Student: What is the target, and where does the binder sit on it?

Tutor: It is a copper-binding protein of the plastocyanin/azurin family, from Burkholderiaceae. The binder, a nanobody, sits on a patch made mostly of loops, with both nonpolar and charged side chains.

Student: Here is the target sequence, possibly a single domain of the protein: MQGHMQTQTQSPNAAVIRNFMFMPMAMTVKAGSTVTWKNLDGEPHTVVNDAGMFRSAALDQNDTYQFRFDKPGIYKIFCGIHPNMKQTITVQ

And here is the starting nanobody: EVQLAESGGGLVEPGGSLRLSCAASGRTGNIILMGWGRQAPGKQRELVATISSSGITMYVDSVKGRFTISRDNAKNTVYLQMNSLKPEDTAVYYCNAVSRIASKLYERSWGQGTQVTVSS

Modelled complex:
Amino acid sequence: MQGHMQTQTQSPNAAVIRNFMFMPMAMTVKAGSTVTWKNLDGEPHTVVNDAGMFRSAALDQNDTYQFRFDKPGIYKIFCGIHPNMKQTITVQ
Amino acid sequence: EVQLAESGGGLVEPGGSLRLSCAASGRTGNIILMGWGRQAPGKQRELVATISSSGITMYVDSVKGRFTISRDNAKNTVYLQMNSLKPEDTAVYYCNAVSRIASKLYERSWGQGTQVTVSS
């Protein structure tokens, strides 16, 4: 990231859950990176990999979940409470 | 514990309408989400529509614009208005509720199901 931002910005390995969506819906990270999800909705959400590799506890507002992606690949993410909410993480 | 009772299924012609109802009883104060899933023959059950305790609705793309979920908080009842029905909507429709059962722990419960058949 070039330059210093004085306002709130999203780091390259950060995701948020807002308006019943994962944001960004698609992201790419390097192998060995830790991704942090933060729930900004007042409704609870979970972070679940569709292949069953990980599943968060329910995240209330402002709760976070972290997962370290060591293996390259394409990881499909959804909310277990609201399964229509989807995200794709590409690990390179 | 939450008990779910569905009604309103039946046989209808393509283009027709049906309204499903689901009444929740028991420990309903912990419910944070209610909704409908469906299971067509030979397919996995899929969630179709949900409504949160604050009234936020979500739908799968295949039913957007045709199905409407609503709730009556006084009766702990949710409804699925199904319009413009198609043969591919044929399925057993299951009511479900998501309840908080502990700190950070949620459980989804399902009803017994009601058959919807769309055929000419």
């Amino acid at each position: 990231m070039q330059g210093h931002m004085q306002t709130q910005t999203q780091s390259p390995n950060a995701a948020v859950i807002r308006n019943f969506m994962f944001m960004p819906m698609a992201m790419t990270v390097k192998a060995g990176s830790t991704v942090t999800w933060k729930n900004l909705d007042g409704e609870p959400h979970t972070v679940v990999n569709d292949a069953g590799m990980f599943r968060s506890a329910a995240l209330d507002q402002n709760d976070t979940y972290q997962f370290r992606f060591d293996k390259p690949g394409i990881y499909k993410i959804f909310c277990g409470i609201h399964p229509n909410m989807k995200q794709t993480i590409t690990v390179q | 514990e939450v008990q779910l009772a569905e009604s309103g299924g039946g046989l209808v012609e393509p283009g027709g309408s049906l309204r499903l109802s689901c009444a929740a009883s028991g420990r309903t104060g912990n419910i944070i989400l209610m909704g409908w899933g469906r299971q067509a023959p030979g397919k996995q059950r899929e969630l179709v529509a949900t409504i949160s305790s604050s009234g936020i609705t979500m739908y799968v793309d295949s039913v957007k614009g045709r199905f409407t979920i609503s709730r009556d908080n006084a009766k702990n009842t949710v409804y699925l208005q199904m319009n413009s029905l198609k043969p591919e909507d044929t399925a057993v429709y299951y009511c479900n509720a998501v309840s908080r059962i502990a700190s950070k722990l949620y459980e989804r419960s399902w009803g017994q199901g009601t058959q919807v058949t769309v055929s000419s």

How should I read the results?

Tutor: All the structures and outcomes are computed predictions, with no experiment behind them. Numbering runs sequentially along each chain, without an antibody scheme. Mutations are always in the binder, and each variant is compared with the parent, the best design so far.

Student: What does Y106W do in CDR3?

Tutor: It is expected to enhance affinity, and this variant becomes the parent. The tyrosine lies against target P44, A58 and I81, while tryptophan rests on T46, G80 and I81. Binder K104 gains contact with target A57 but loses its salt bridge to D60. The broader ring probably covers this surface better.

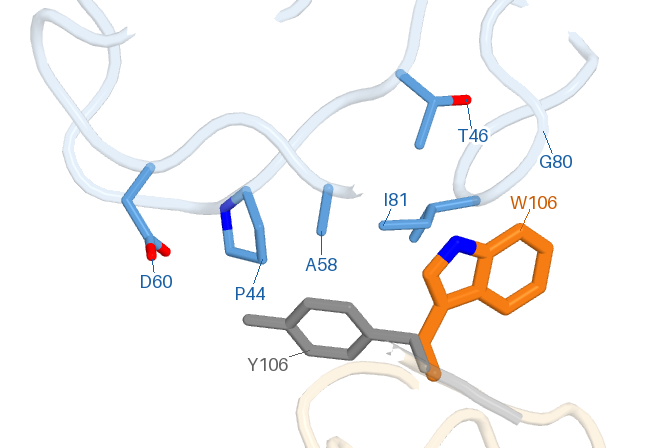
Y106W near target P44, T46, A58, G80 and I81, with the old side chain gray, the new one orange and target residues blue. The close-ups each come from a single predicted structure, whose polar contacts are dashed; the description keeps to bonds found in a majority of the models.

Student: And S53R, in CDR2?

Tutor: That is predicted to be harmless, with no gain, so the parent stays. Serine and arginine both only graze target E43. An opposite charge nearby does not guarantee a salt bridge.

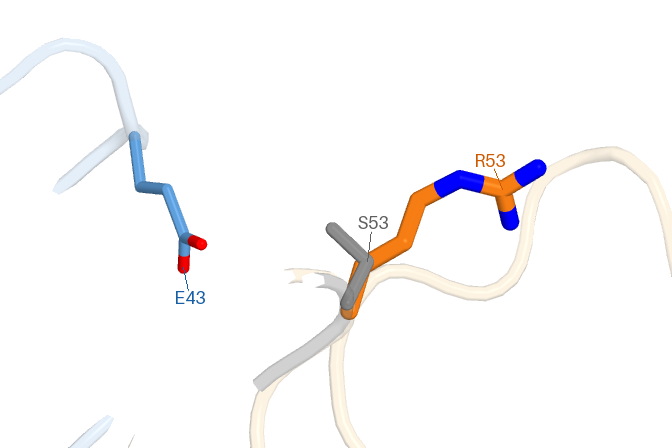
S53R beside target E43.

Student: What about N30G with R108K?

Tutor: The pair is predicted to be very harmful, leaving no reliable pose. In the parent, N30 in CDR1 makes no lasting target contact, while R108 in CDR3 hydrogen-bonds to the backbone of target G80 and I81. Lysine might lose those bonds, or glycine might loosen CDR1; this variant cannot separate the two.

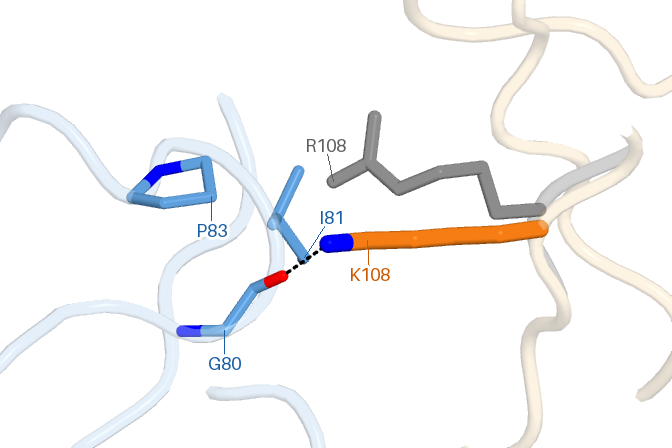
R108K with target G80, I81 and P83.

Student: Suppose R108K comes with L33A and Y59G instead?

Tutor: Expected affinity is about unchanged, and the parent is kept. K108 loses the backbone bonds, and A33 in CDR1 only brushes target I81 and H82, where leucine packs. Position 59 hardly reaches target N84 either way. Binder L47 and T50 gain contacts with N84, perhaps compensating. So lysine at 108 can be tolerated, at least in this company.

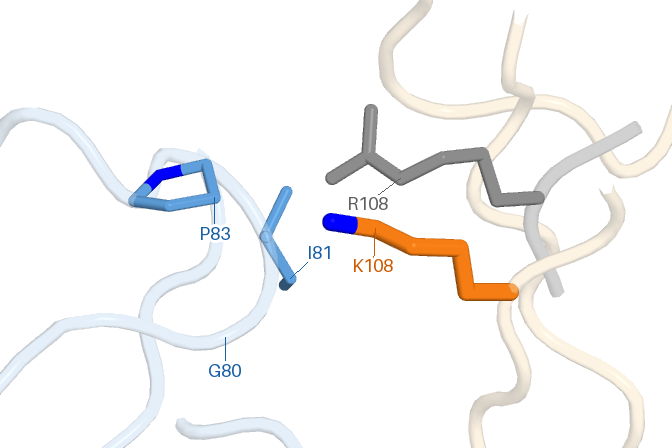
R108K near target G80, I81 and P83.

Student: How does M58L fare alone?

Tutor: It is predicted to be harmless, though not enough to replace the parent. This CDR2 methionine touches target F20, N84 and M85, whereas leucine keeps only F20. Binder K104 regains its bridge to D60 while some other contacts fade. Either nonpolar side chain seems adequate beside the phenylalanine.

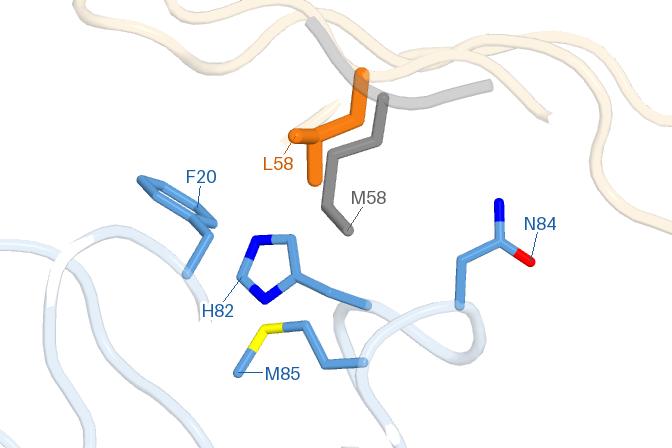
M58L among target F20, H82, N84 and M85.

Student: What if I combine I56Y, M58L and W106Y?

Tutor: Together they are expected to reduce affinity. Y56 in CDR2 keeps isoleucine's contact with target F20 and adds a hydrogen bond to the N19 backbone, but L58 now scarcely meets the target. Y106 touches the same residues as tryptophan with a smaller ring. Undoing the earlier gain at 106 is a plausible cause, though it is not isolated here.

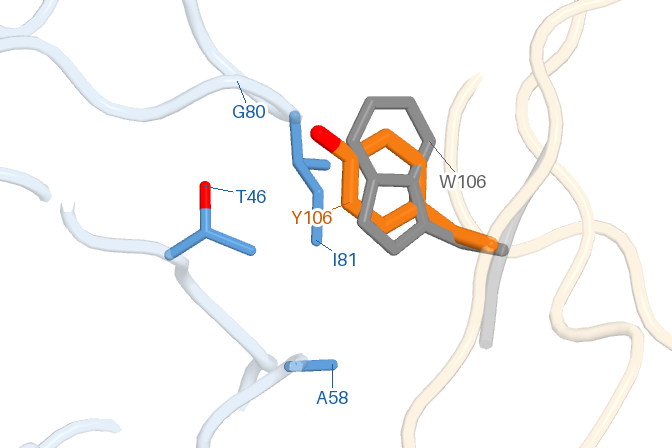
W106Y against target T46, A58, G80 and I81.

Student: And S52I, S54R and R108D?

Tutor: A large drop in affinity is expected, and no dependable pose emerges. The parent's CDR2 serines, S52 and S54, both hydrogen-bond to target E43. Isoleucine has no hydroxyl to offer, arginine is much bulkier, and aspartate cannot donate R108's bonds to the target backbone. Any of these could contribute.

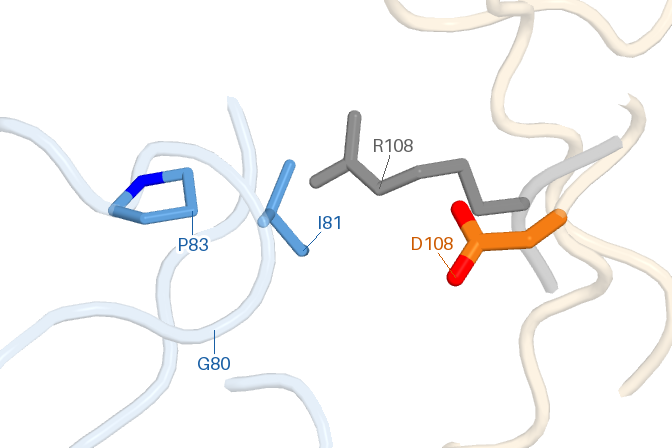
R108D near target G80, I81 and P83, with the variant laid onto the parent's pose.

Student: What happens with S52D and I56R?

Tutor: This combination is predicted to be harmful. R56 still leans on target F20, but D52 replaces a hydrogen bond to target E43 with a nearby negative charge. Binder S54 loses its bonds to E43 too, which suggests that repulsion unsettles the loop.

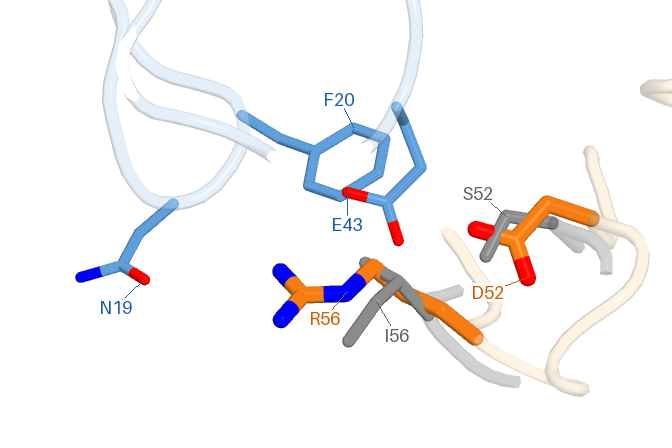
I56R and S52D with target N19, F20 and E43.

Student: How about the opposite charge, S52R, by itself?

Tutor: It is expected to reduce affinity sharply. The parent's serine bonds to target E43, but with arginine the complex has no trustworthy arrangement. Since this is a single mutation, position 52 clearly matters in the predictions. I infer that it needs a small hydrogen-bond donor, and that a favorable charge cannot make up for bulk.

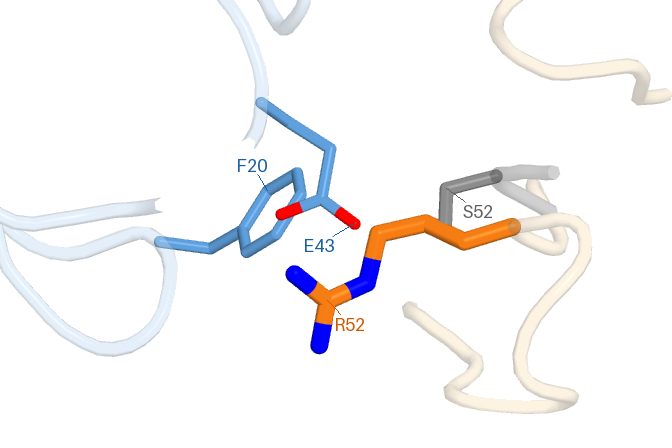
S52R near target F20 and E43.

Student: What do L33A and I56M do together?

Tutor: They are predicted to be helpful, and both pass into the new parent. Alanine gives up most of leucine's contact with target I81 and H82, while methionine stays on F20. Binder S52 now also meets F20, S53 bonds to E43, and M58 reaches H82. Less bulk at 33 or more flexibility at 56 may let CDR2 settle closer, but neither mutation can take sole credit.

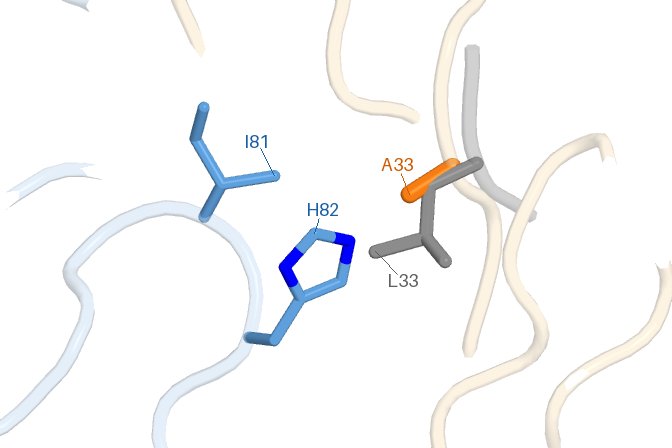
L33A beside target I81 and H82.

Student: And S53G with R100S?

Tutor: Expect reduced affinity from these. Glycine keeps the backbone bond to target E43 but loses serine's side-chain bond. In CDR3, R100 lies on target P44 and forms a salt bridge with D60, while the short serine holds neither. Both losses could count.

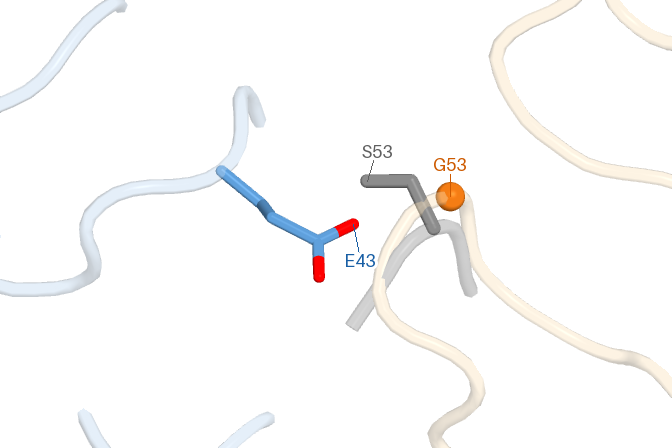
S53G beside target E43.

Student: What about I32V, A33G and K104E?

Tutor: That set is predicted to be severely harmful, with no convincing pose. In the parent, I32 of CDR1 rests on target I81, and K104 pairs backbone to backbone with A58 while bridging to D63. Glutamate would face an acidic patch, a likely penalty, although trimming two CDR1 side chains may also hurt.

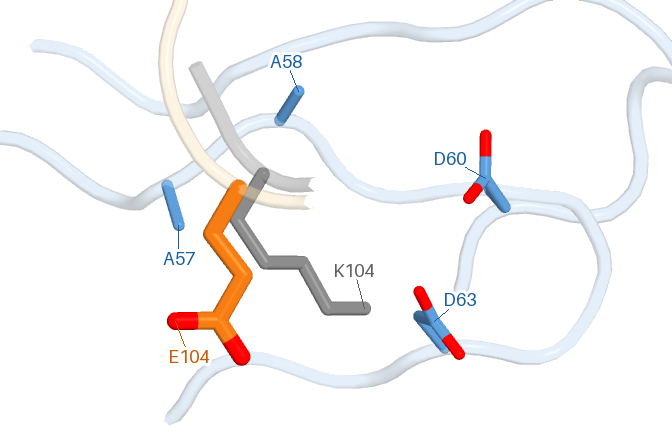
K104E with target A57, A58, D60 and D63.

Student: How do T50W, R100I and W106F fare?

Tutor: They are expected to reduce affinity. T50 in CDR2 only skims the target, whereas tryptophan packs against F20, H82 and N84 and hydrogen-bonds to N84. However, I100 loses target P44 and D60, and binder M58 loses F20. F106 keeps tryptophan's partners with less surface. New contacts in one place evidently need not improve the whole.

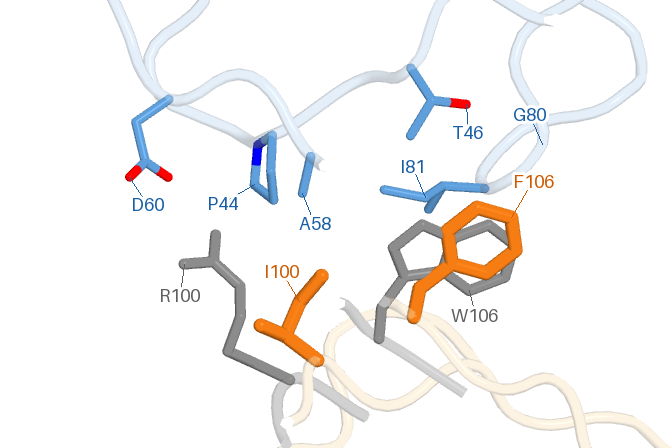
W106F and R100I near target P44, T46, D60, G80 and I81.

Student: And S52N, S54D and R100E?

Tutor: The prediction is that they are highly harmful, and the pose cannot be trusted. Judging from the parent, they replace serines that hold target E43 and the arginine paired with D60. Placing an acid beside each of these target acids probably causes repulsion, and asparagine may crowd position 52.

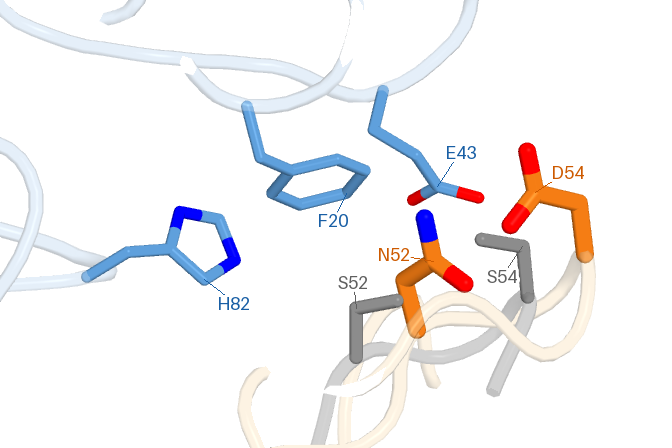
S52N and S54D near target F20, E43 and H82.

Student: What comes of I32L, Y59R and R100H?

Tutor: The variant is predicted to be harmful. L32 retains the contact with target I81, and R59, like tyrosine, hardly touches N84. H100, shorter than arginine and mostly uncharged, loses P44 and D60, while binder W106 and R108 lose their hold on I81. Position 100 is again a suspect, though again it changes in company.

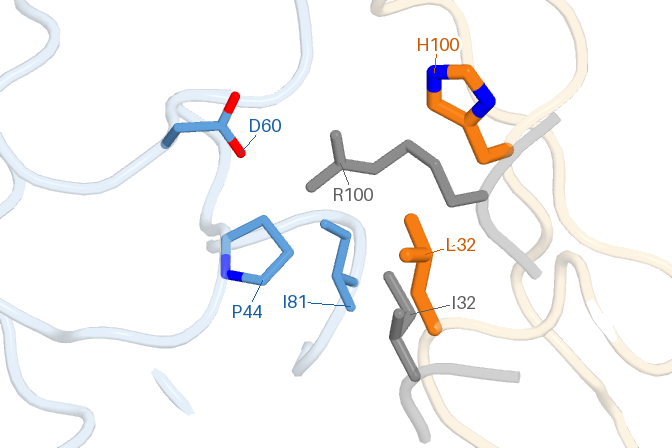
I32L and R100H with target P44, D60 and I81.

Student: What about S53Y, M58L and L105N?

Tutor: These are expected to enhance affinity, and the parent takes on all three. Y53 gives up serine's bonds to target E43. L58 keeps F20 and H82 and adds N84. In CDR3, where L105 has no stable partner, asparagine hydrogen-bonds to target R55. Binder T50 also gains H82, the Y59 backbone bonds to N84, and W106 trades I81 for V48. The bond to R55 is an appealing explanation, but its share is unknown.

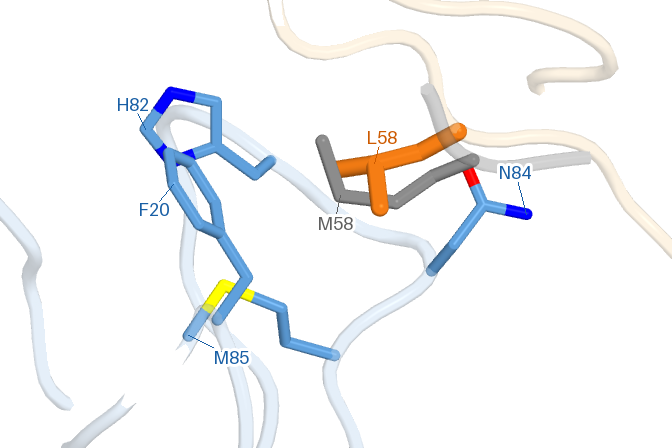
M58L with target F20, H82, N84 and M85.

Student: And I32N with A33Y?

Tutor: They are expected to reduce affinity greatly. N32 loses isoleucine's contact with target I81. Y33 looks productive, bonding to E43 and H82 and lying against P44, I81 and H82, yet binder S52 loses both E43 and F20, and T50 loses H82. The large ring may be displacing CDR2, alongside the lost nonpolar contact at 32.

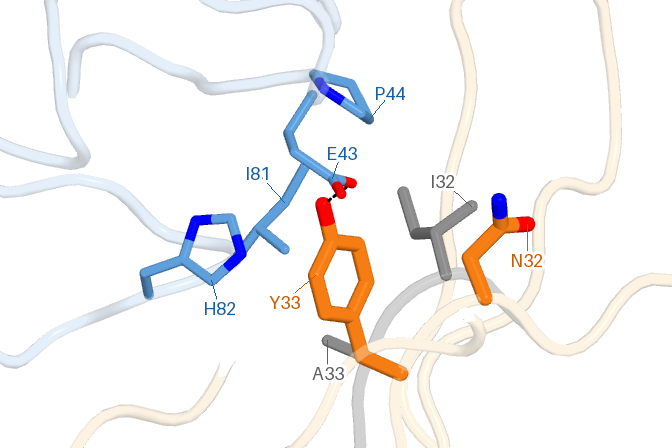
A33Y and I32N among target E43, P44, I81 and H82.

Student: How do L58Y, V98T and K104R turn out?

Tutor: This variant is predicted to be very harmful. Y58 keeps leucine's partners and adds a bond to the target F20 backbone, and T98 in CDR3 touches I81 as valine does. But R104 loses the backbone pairing with target A58 and the bridge to D63, while binder T50 and S52 lose packing. Keeping the positive charge at 104 does not preserve its contacts here.

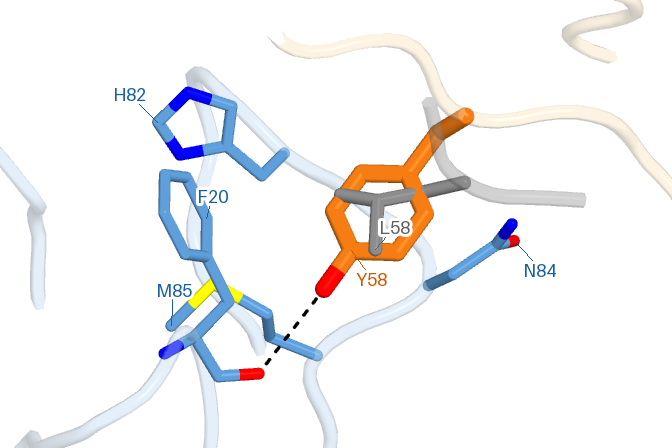
L58Y near target F20, H82, N84 and M85.

Student: What does Y59G do alone?

Tutor: It is predicted to be harmless, and the parent remains. Position 59 in CDR2 bonds to target N84 through its backbone, which glycine does equally well, so the ring appears dispensable.

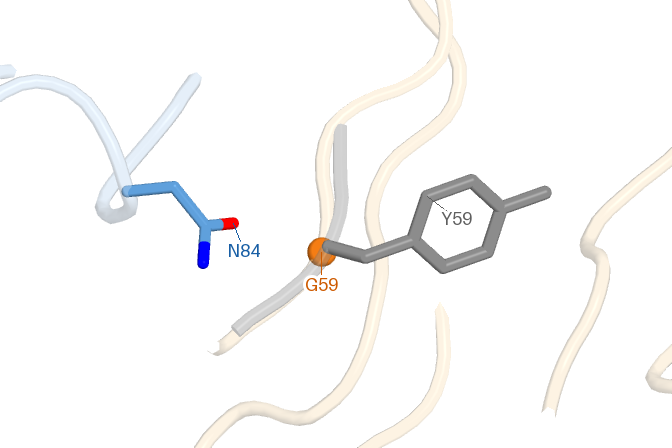
Y59G beside target N84.

Student: Which design is best overall?

Tutor: The one carrying L33A, S53Y, I56M, M58L, L105N and Y106W. It is expected to bind far better than the start, although its modelled interface is only moderately certain.

Its sequence is: EVQLAESGGGLVEPGGSLRLSCAASGRTGNIIAMGWGRQAPGKQRELVATISYSGMTLYVDSVKGRFTISRDNAKNTVYLQMNSLKPEDTAVYYCNAVSRIASKNWERSWGQGTQVTVSS

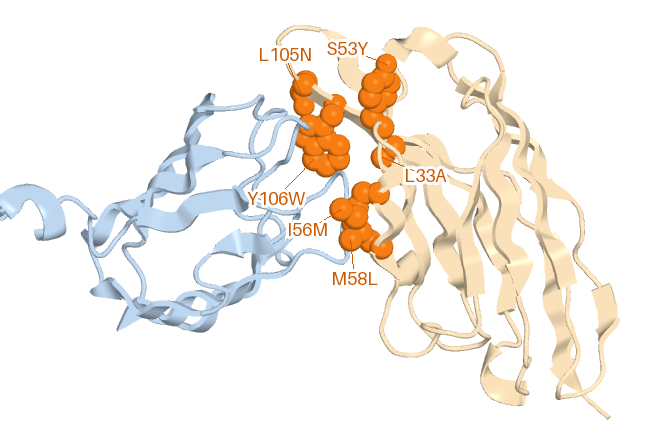
The final complex, with the target pale blue, the binder pale orange and side chains that differ from the start as orange spheres.

Student: So what does this target want from a binder?

Tutor: The predictions favor small hydroxyl side chains at binder 52 and 54 to hold target E43, and nonpolar ones at 56 and 58 against F20. Around target I81, they favor nonpolar residues at binder 32 and 98, with alanine suiting 33. In CDR3, they favor tryptophan at 106, spread over target T46, V48 and the stretch from R55 to A58, together with R100 facing D60, K104 facing D63 and N105 reaching R55. Binder R108 bonds to the G80 backbone, though lysine can be tolerated, and positions 53 and 59 are permissive.

They argue against bulk at 52, probably at 33 too, and against acids facing target E43, D60 or D63. The preferences for tryptophan over tyrosine at 106 and serine over arginine at 52 rest on single mutations. Most others are inferred from combinations and deserve more caution.